The surface this nanobody covers on its target, a bacterial flavin reductase like domain-containing protein, is made of a short helix, the strands beside it and a few neighbouring loops. Exposed methionine, valine and proline side chains lie among charged residues and accessible backbone groups.

The target sequence is: MVSSDKITQKIAEIFGGNGMASVVEEAFARRFPEAVVLATTRSPEGKPNIITLGWWMRTSHKPPMVAISVAHKRFSYELLVRTGEFVLVIPPEEWADAAWLCGTKSGRDVDKFSQTGLKALNADKVSPPLIEGAVAQFECVVRAMVPTGDHTVFAGEVVAAHLGPSKPPLYSLNRSLKLGGVRAADR

The starting nanobody is: EVQLVESGGGLVQPGGSLRLSCAASDYSPNLFIMGWYRQAPGKGREFVAAISDQGVTAYADSVKGRFTISRDNSKNTVYLQMNSLRAEDTAVYYCAARGGRRGRSWYWGQGTQVTVSS

The predicted pose of the binder on its target:
């Protein structure tokens, strides 16, 4: 059995220079590809925002619910706490460049609809906009907020849903936000 | 009908502190989101801080590190501790709340004046 001092020194060497963070991130990177979504928000003053997320899941059938995990540093975090509404958007794979911009730029500083060319549409039940051309999208009202370290999980009830064109959805292919589609095996 | 009653405003010197309170009357269920907005003369209403019934908070950048929002769910009361006050914090402060988790209505208080001057 390896001594505890030797194990402790290995751990310190790995994690003392960001080693534990590096191993954890490498382990998470083994999960790719992962489905990518957009989330729209709108301030009470009427300004919309879009962020790109890989950290989402379906959480309930009755009522239909989804959850998104949003970093506290993102402008959309503030908007979600203030308003409790969002639209979850399933983008087609051809929106890869727009999704990259929405995942890397802050909506505090830029109008993401203008910069991406994505077209906002009025939603039926919530204030945040729909995006024209999405594969599918869900109007959500936040019912619970759970802090999880430097993120908060926002659980939203789906109060309306929309179908768009039947196109391949967007995936994240690696941890550096390489976005694209995935190959199906021919059978 | 939900009514929000603010208190704790007043005159204070720069660097001083104030604690605002806002109590909801005639509402038995917890309000989902409670918060504070402010409006200086000649300016639009701006967000200050918000807190959910589960203790999740958000702050405007201009007040981070100086203001602390908290709430007492048993009383449907929200507080704003304001430290290191500056002249630019002078405004009418409005309490705001969103109804229960299934509601989407917003309620507003009448406001309380905060004045920071020497």
């Amino acid at each position: 059995m390896v001594s505890s001092d030797k194990i402790t020194q290995k751990i310190a060497e790995i994690f003392g220079g960001n080693g534990m963070a590096s191993v954890v991130e490498e382990a998470f990177a083994r999960r790719f590809p992962e489905a990518v979504v957009l989330a729209t928000t709108r301030s009470p003053e009427g300004k919309p925002n879009i962020i790109t997320l890989g950290w989402w899941m379906r959480t309930s059938h009755k009522p239909p619910m989804v959850a998104i995990s949003v970093a506290h540093k993102r402008f959309s975090y503030e908007l979600l706490v203030r308003t409790g509404e969002f639209v979850l958007v399933i983008p087609p794979e051809e929106w890869a460049d727009a999704a990259w911009l929405c995942g890397t730029k802050s909506g505090r500083d830029v109008d993401k609809f203008s910069q991406t060319g994505l077209k906002a549409l009025n939603a039926d039940k919530v204030s945040p906009p729909l995006i024209e051309g999405a594969v599918a999208q869900f109007e959500c009202v936040v019912r619970a907020m759970v802090p999880t370290g430097d993120h908060t999980v926002f659980a939203g009830e789906v109060v309306a849903a929309h179908l768009g064109p039947s196109k391949p959805p967007l995936y994240s292919l690696n941890r550096s936000l390489k976005l694209g589609g995935v190959r199906a095996a021919d059978r | 009908e939900v009514q929000l009653v603010e208190s704790g405003g007043g005159l204070v010197q720069p660097g001083g502190s104030l604690r605002l309170s806002c109590a909801a009357s005639d509402y038995s269920p917890n309000l989902f989101i409670m918060g504070w907005y402010r409006q200086a003369p000649g300016k639009g209403r701006e967000f200050v801080a918000a807190i959910s019934d589960q203790g999740v908070t958000a702050y405007a950048d201009s007040v981070k590190g100086r203001f602390t929002i908290s709430r007492d769910n048993s009383k449907n009361t929200v507080y704003l501790q304001m430290n290191s006050l500056r002249a630019e914090d002078t405004a009418v402060y409005y309490c705001a709340a969103r109804g229960g988790r299934r509601g989407r209505s917003w309620y507003w208080g009448q406001g309380t004046q905060v004045t920071v001057s020497s």

All structures and binding outcomes here come from prediction by a computational model, and none has been measured. Residues are numbered sequentially along each chain, with no antibody scheme applied. At the start, the binder's CDR2 lies over target Y77, M145 and P147, CDR1 and framework F47 sit against the helix and adjacent strand, and CDR3 reaches toward target E85, K125 and R143. Each step modifies the running best and is compared with it.

The first step makes S52D and A58S in CDR2, where S52 rests against target M145 and A58 against target E78 and V81. The pair is predicted to be strongly deleterious. The variant cannot be placed on the target with confidence, so there are no new contacts to read. Both substitutions add polarity beside nonpolar target side chains, and a carboxylate next to methionine may be especially costly.

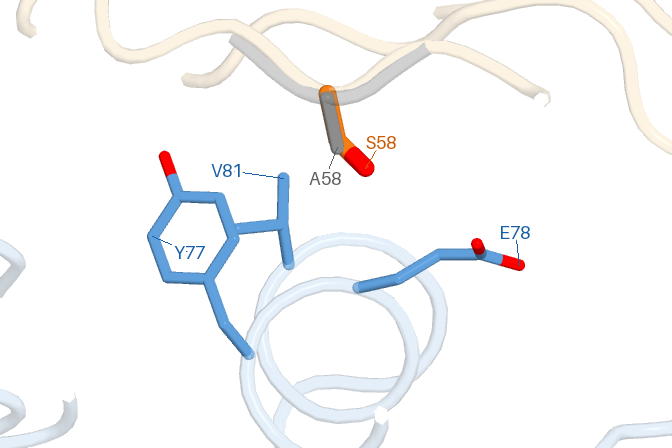
A58S near target Y77, E78 and V81, overlaid on the earlier pose, with the old side chain gray, the new one orange and target residues blue. Each close-up shows one of several predicted models, with close polar atoms joined by dashes; the text counts only contacts that most of the models share.

Still on the starting design, the next step combines S52T with R98K. S52 touches target M145, while R98 in CDR3 hydrogen bonds to the backbone of target T83 and G84. Again the prediction is strongly deleterious, and no reliable binding mode emerges. Threonine's branch may fit poorly at 52, though this step alone cannot separate that from the lysine.

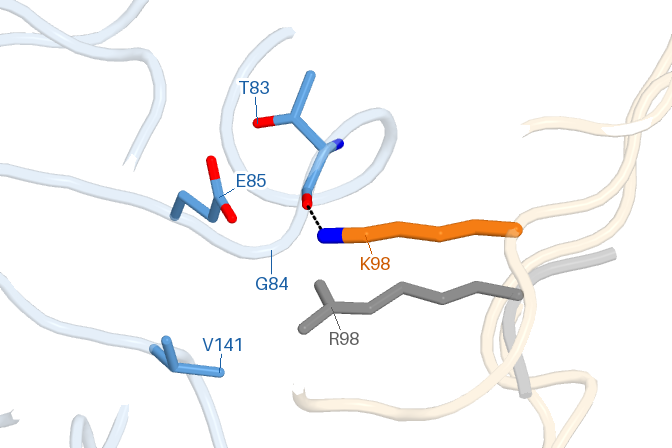
R98K beside target T83, G84, E85 and V141.

R98K is then paired with L31F, at a CDR1 position that makes no consistent contact with the target. This is predicted to be beneficial, and both substitutions enter the running best. F31 stays off the interface. K98 keeps the hydrogen bond to target T83, lies against T83 and E85, and forms a salt bridge with E85, while binder R101 settles against target R143. The salt bridge is a plausible source of the gain, although F31 could help shape its loop. The result also casts suspicion on S52T in the previous step.

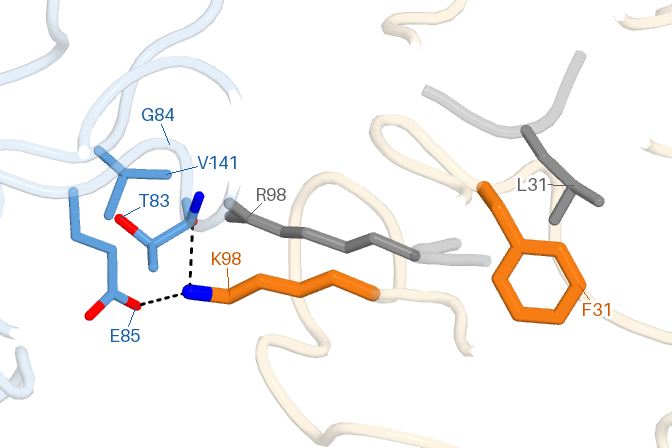
R98K and L31F, with target T83, G84, E85 and V141.

Next come Q54E and W106Y. Q54 touches target A144 and hydrogen bonds to the backbone of M145, and W106 covers target P44, R82 and T83. The model predicts a strongly deleterious effect. E54 only grazes its former partners, and Y106 trades the tryptophan's broad contact for a hydrogen bond to the backbone of target R82. Glutamate lacks glutamine's side-chain donor, which could explain the missing bond to M145.

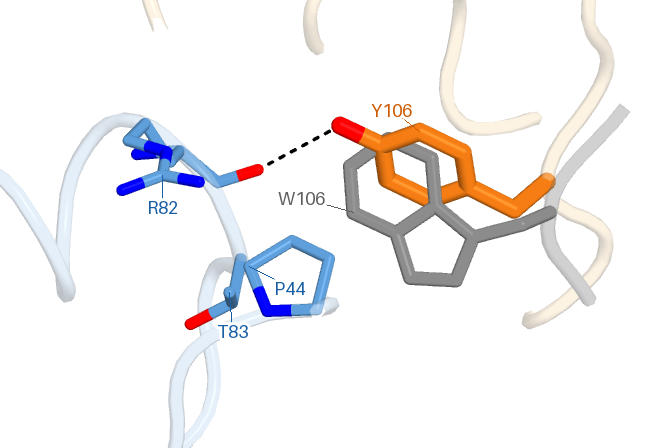
W106Y next to target P44, R82 and T83.

The following step makes F32Y and G100R. F32 in CDR1 lies across target V142, R143 and M145, whereas G100 merely brushes R143. Together they are predicted to be strongly deleterious. Y32 retains V142 and M145 but loses R143, as does binder R101, and binder R102 now touches target K125. R100 brings its positive charge close to target R143. With arginines also at binder positions 101 and 102, the loop may be too positive for this spot.

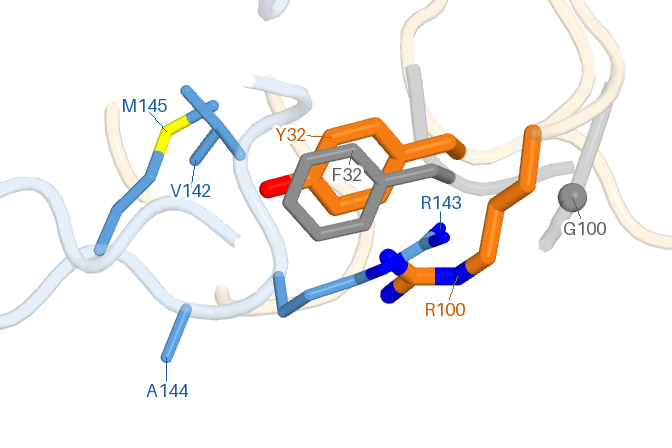
F32Y and G100R, with target V142, R143, A144 and M145.

I33Q and A50Y alter residues that face the helix: I33 touches target R82, T83 and M145, and A50 touches R82. A strongly deleterious outcome is predicted, with no dependable placement of the binder. A polar amide replacing a hydrophobic contact, or a large ring where only a methyl group sat, could each be enough.

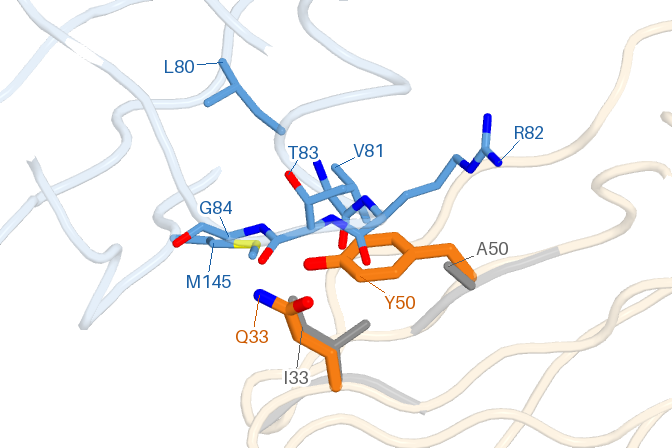
I33Q and A50Y overlaid on the earlier pose, near target V81, R82, T83 and M145.

G100R returns, now with R102A. G100 skims target R143, and R102 holds no lasting contact in the running best. This combination is predicted to be beneficial and is carried forward. The backbone of R100 hydrogen bonds to target R143, A102 rests against target K125, and the backbone of binder G103 gains a hydrogen bond to target E85. Binder R101 moves off R143. Moving an arginine, as opposed to adding one, may let the loop settle without extra positive charge.

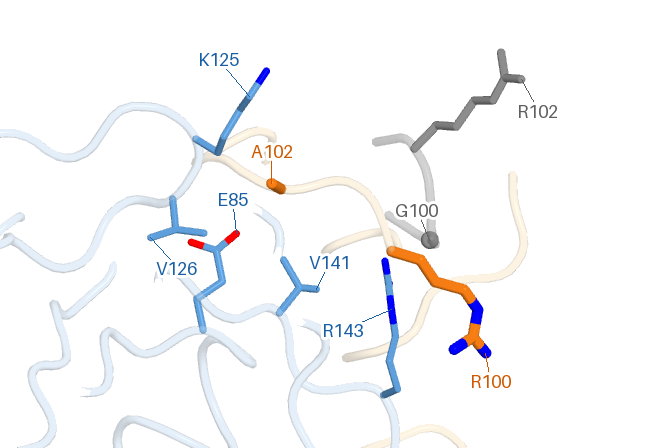
R102A and G100R near target E85, K125 and R143, with the earlier binder overlaid on the new pose.

The next step makes K98R and R100A. K98 lies against target T83 and E85 and pairs with the E85 carboxylate, while R100 bonds to target R143 through its backbone. The predicted effect is strongly deleterious. Yet R98 still forms the salt bridge and A100 keeps the backbone bond, so the contacts do not account for the loss.

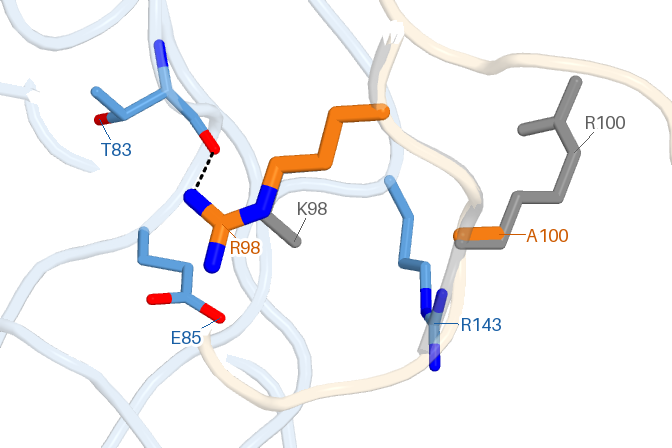
K98R and R100A, with target T83, E85 and R143.

D53N is now combined with W106Y. D53 in CDR2 has no regular partner on the target, and W106 covers target P44, R82 and T83. The pair is predicted to be beneficial and joins the running best. N53 also stays clear of the target, while Y106 touches P44 and hydrogen bonds to the backbone of R82. Binder K98 keeps its salt bridge with less side-chain contact to target E85, and binder R100 sits near the like charge of target R143. Either the new hydrogen bond or the removal of an acid from CDR2 might help. Since tyrosine is accommodated here, Q54E looks the likelier cause of the earlier loss, though the background differs.

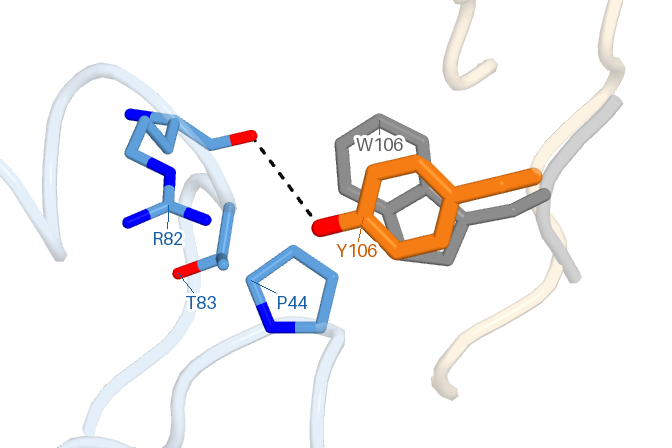
W106Y with target P44, R82 and T83.

F32Y is then made alongside R104G. F32 still spans target V142, R143 and M145, and R104 by now has no persistent contact. The prediction is neutral, leaving the running best unchanged. Y32 again keeps V142 and M145 without R143, and G104 just grazes target E85. The ring appears able to carry a hydroxyl in this setting, unless removing R104 offsets a cost.

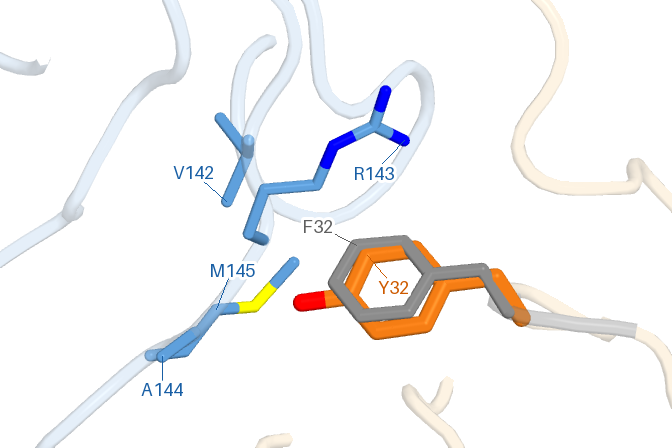
F32Y against target V142, R143, A144 and M145.

A50I and S52M enlarge small CDR2 residues that touch target R82 and M145, respectively. This is predicted to be strongly deleterious. Both new side chains keep those partners and also reach target V81, as does binder V56, but framework Y37 loses its contact with target R82. The added bulk may wedge the binder away from its close fit to the helix.

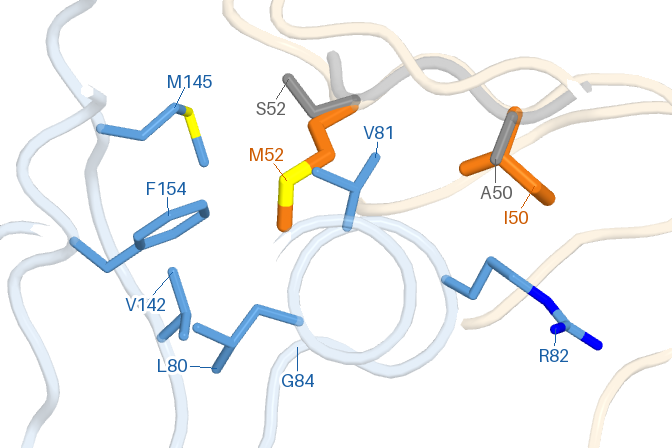
S52M and A50I among target V81, R82, V142 and M145.

The next pair is F32D and K98N, replacing the ring over target V142, R143 and M145 and the lysine that touches target T83 and pairs with E85. It is predicted to be strongly deleterious, and the model finds no trustworthy arrangement of the complex. Aspartate is a poor cover for valine and methionine, and asparagine cannot form a salt bridge, so both may contribute.

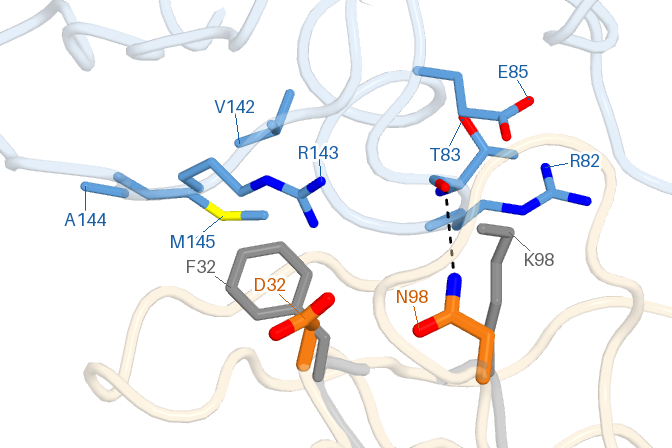
F32D and K98N, with target T83, E85, V142, R143 and M145.

K98L and G103D follow. K98 again contacts target T83 and E85, and the backbone of G103 hydrogen bonds to target E85 and to the backbone of K125. Here too the prediction is strongly deleterious. L98 retains only T83, and D103 disengages. Binder I33, R100 and A102 also lose their contacts with target T83, R143 and K125, respectively. Removing a positive partner for E85 while placing an acid nearby probably unseats the loop.

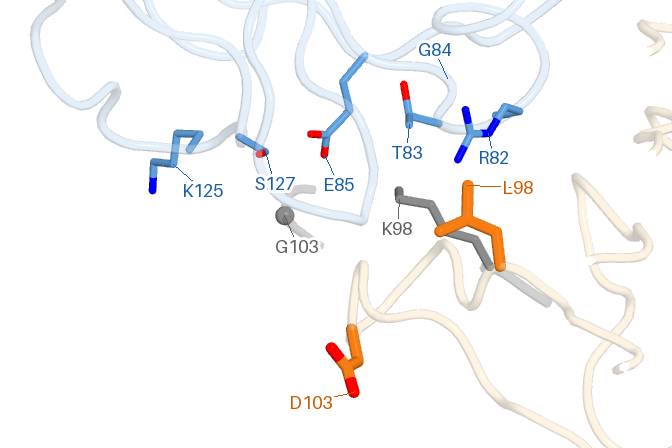
K98L and G103D near target T83, E85 and K125.

G103L is then paired with Y106F. G103 supplies backbone bonds to target E85 and K125, while Y106 touches target P44 and bonds to the R82 backbone. The step is predicted to be deleterious. L103 leans on K125 without the backbone bonds, binder A102 loses K125, and F106 keeps only P44. Phenylalanine has no hydroxyl to donate, and leucine may prevent a backbone shape that glycine allows.

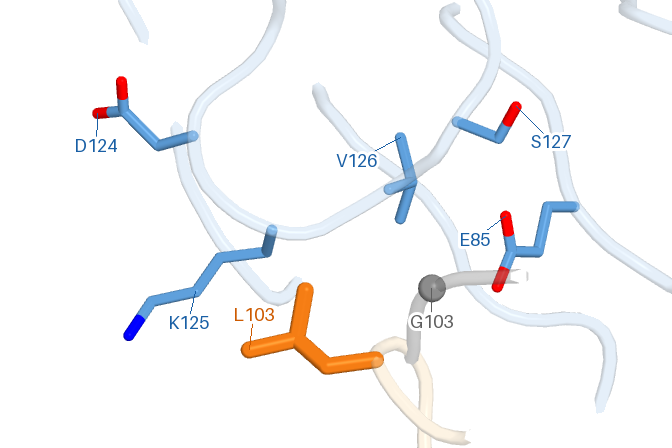
G103L beside target E85, D124, K125 and V126.

I33Y and R100L change the isoleucine against target R82 and T83 and the arginine whose backbone bonds to target R143. The predicted result is strongly deleterious. Y33 extends to target G84, but L100 scarcely reaches R143, and binder F32 loses R143 too. The larger ring may displace neighbouring residues from the strand, although leucine could share the blame.

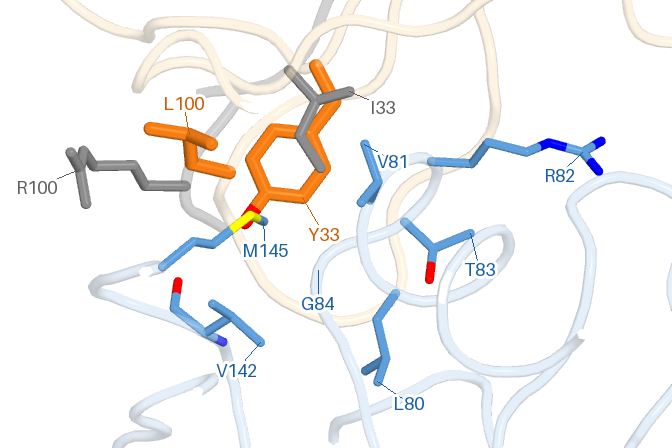
I33Y and R100L, with target R82, T83, G84 and V142.

In the next step R100Q accompanies Y106S. R100 bonds to target R143 while sitting near its positive charge, and Y106 engages target P44 and R82. The outcome is predicted to be neutral, and neither substitution is retained. Q100 keeps the backbone bond, lies against R143 and adds hydrogen bonds to the backbone of target V142 and R143, whereas S106 falls out of contact. A gain at 100 may be cancelling a loss at 106.

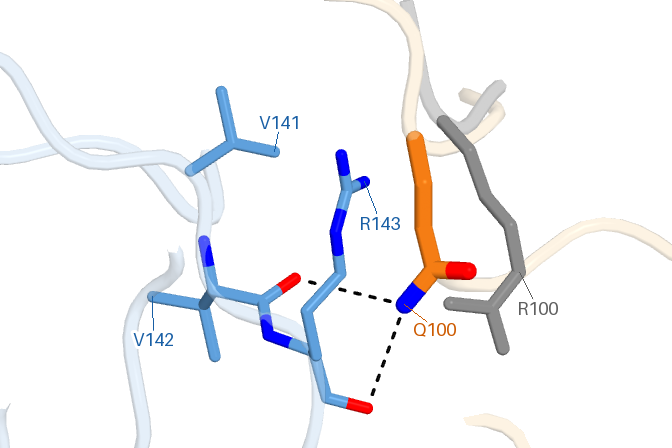
R100Q alongside target V141, V142 and R143.

A102K and G103N replace the alanine touching target K125 and the glycine bonded to target E85 and K125. The pair is predicted to be deleterious. K102 still contacts K125, but N103 no longer holds the target. Every replacement tried at 103 loses the backbone bonds, which suggests that glycine is needed, though a lysine beside K125 could add repulsion.

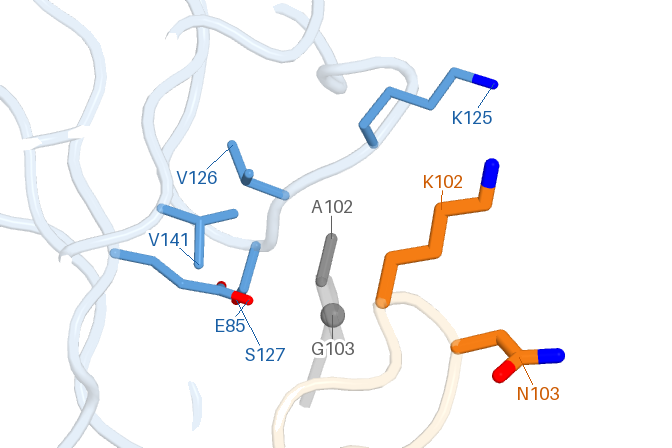
A102K and G103N near target E85, K125 and V126.

The best design overall is the one reached with D53N and W106Y, which also carries L31F, R98K, G100R and R102A. It is predicted to bind far better than the starting nanobody, with a confidently modelled interface.

Its sequence is: EVQLVESGGGLVQPGGSLRLSCAASDYSPNFFIMGWYRQAPGKGREFVAAISNQGVTAYADSVKGRFTISRDNSKNTVYLQMNSLRAEDTAVYYCAAKGRRAGRSYYWGQGTQVTVSS

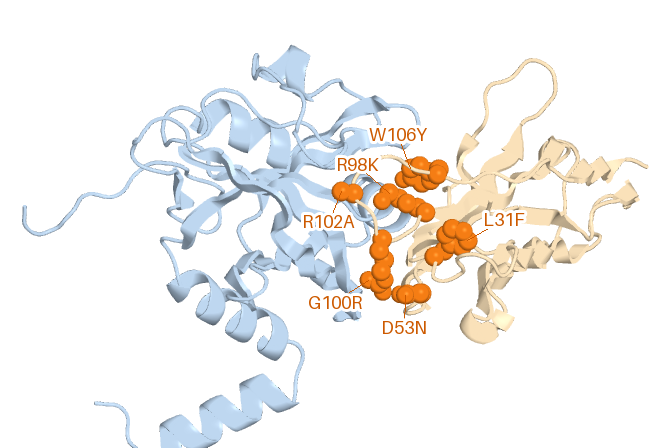
The final complex, with the target pale blue, the binder pale orange and the side chains that differ from the start as orange spheres.

For this target, the predictions favor an aromatic ring at binder position 32 over target V142 and M145, a compact hydrophobe at 33, and small residues at 50, 52 and 58 against the helix and M145. Binder Y37 and F47 flank target R82, V56 covers target Y77, M145 and P147, and glutamine at 54 supplies a hydrogen bond to the M145 backbone. In CDR3, they favor lysine at 98 to pair with target E85, arginine or possibly glutamine at 100 along target R143, alanine at 102, and glycine at 103 to bring the backbone against target E85 and K125. Tyrosine suits 106, though it may be dispensable when glutamine occupies 100.

Because the substitutions all come in pairs, these individual preferences remain inferences. The predictions weigh against extra bulk at binder positions 33, 50 and 52, acids at 32, 52, 54 and 103, an uncharged residue at 98, and an unbroken run of arginines from 100 to 102.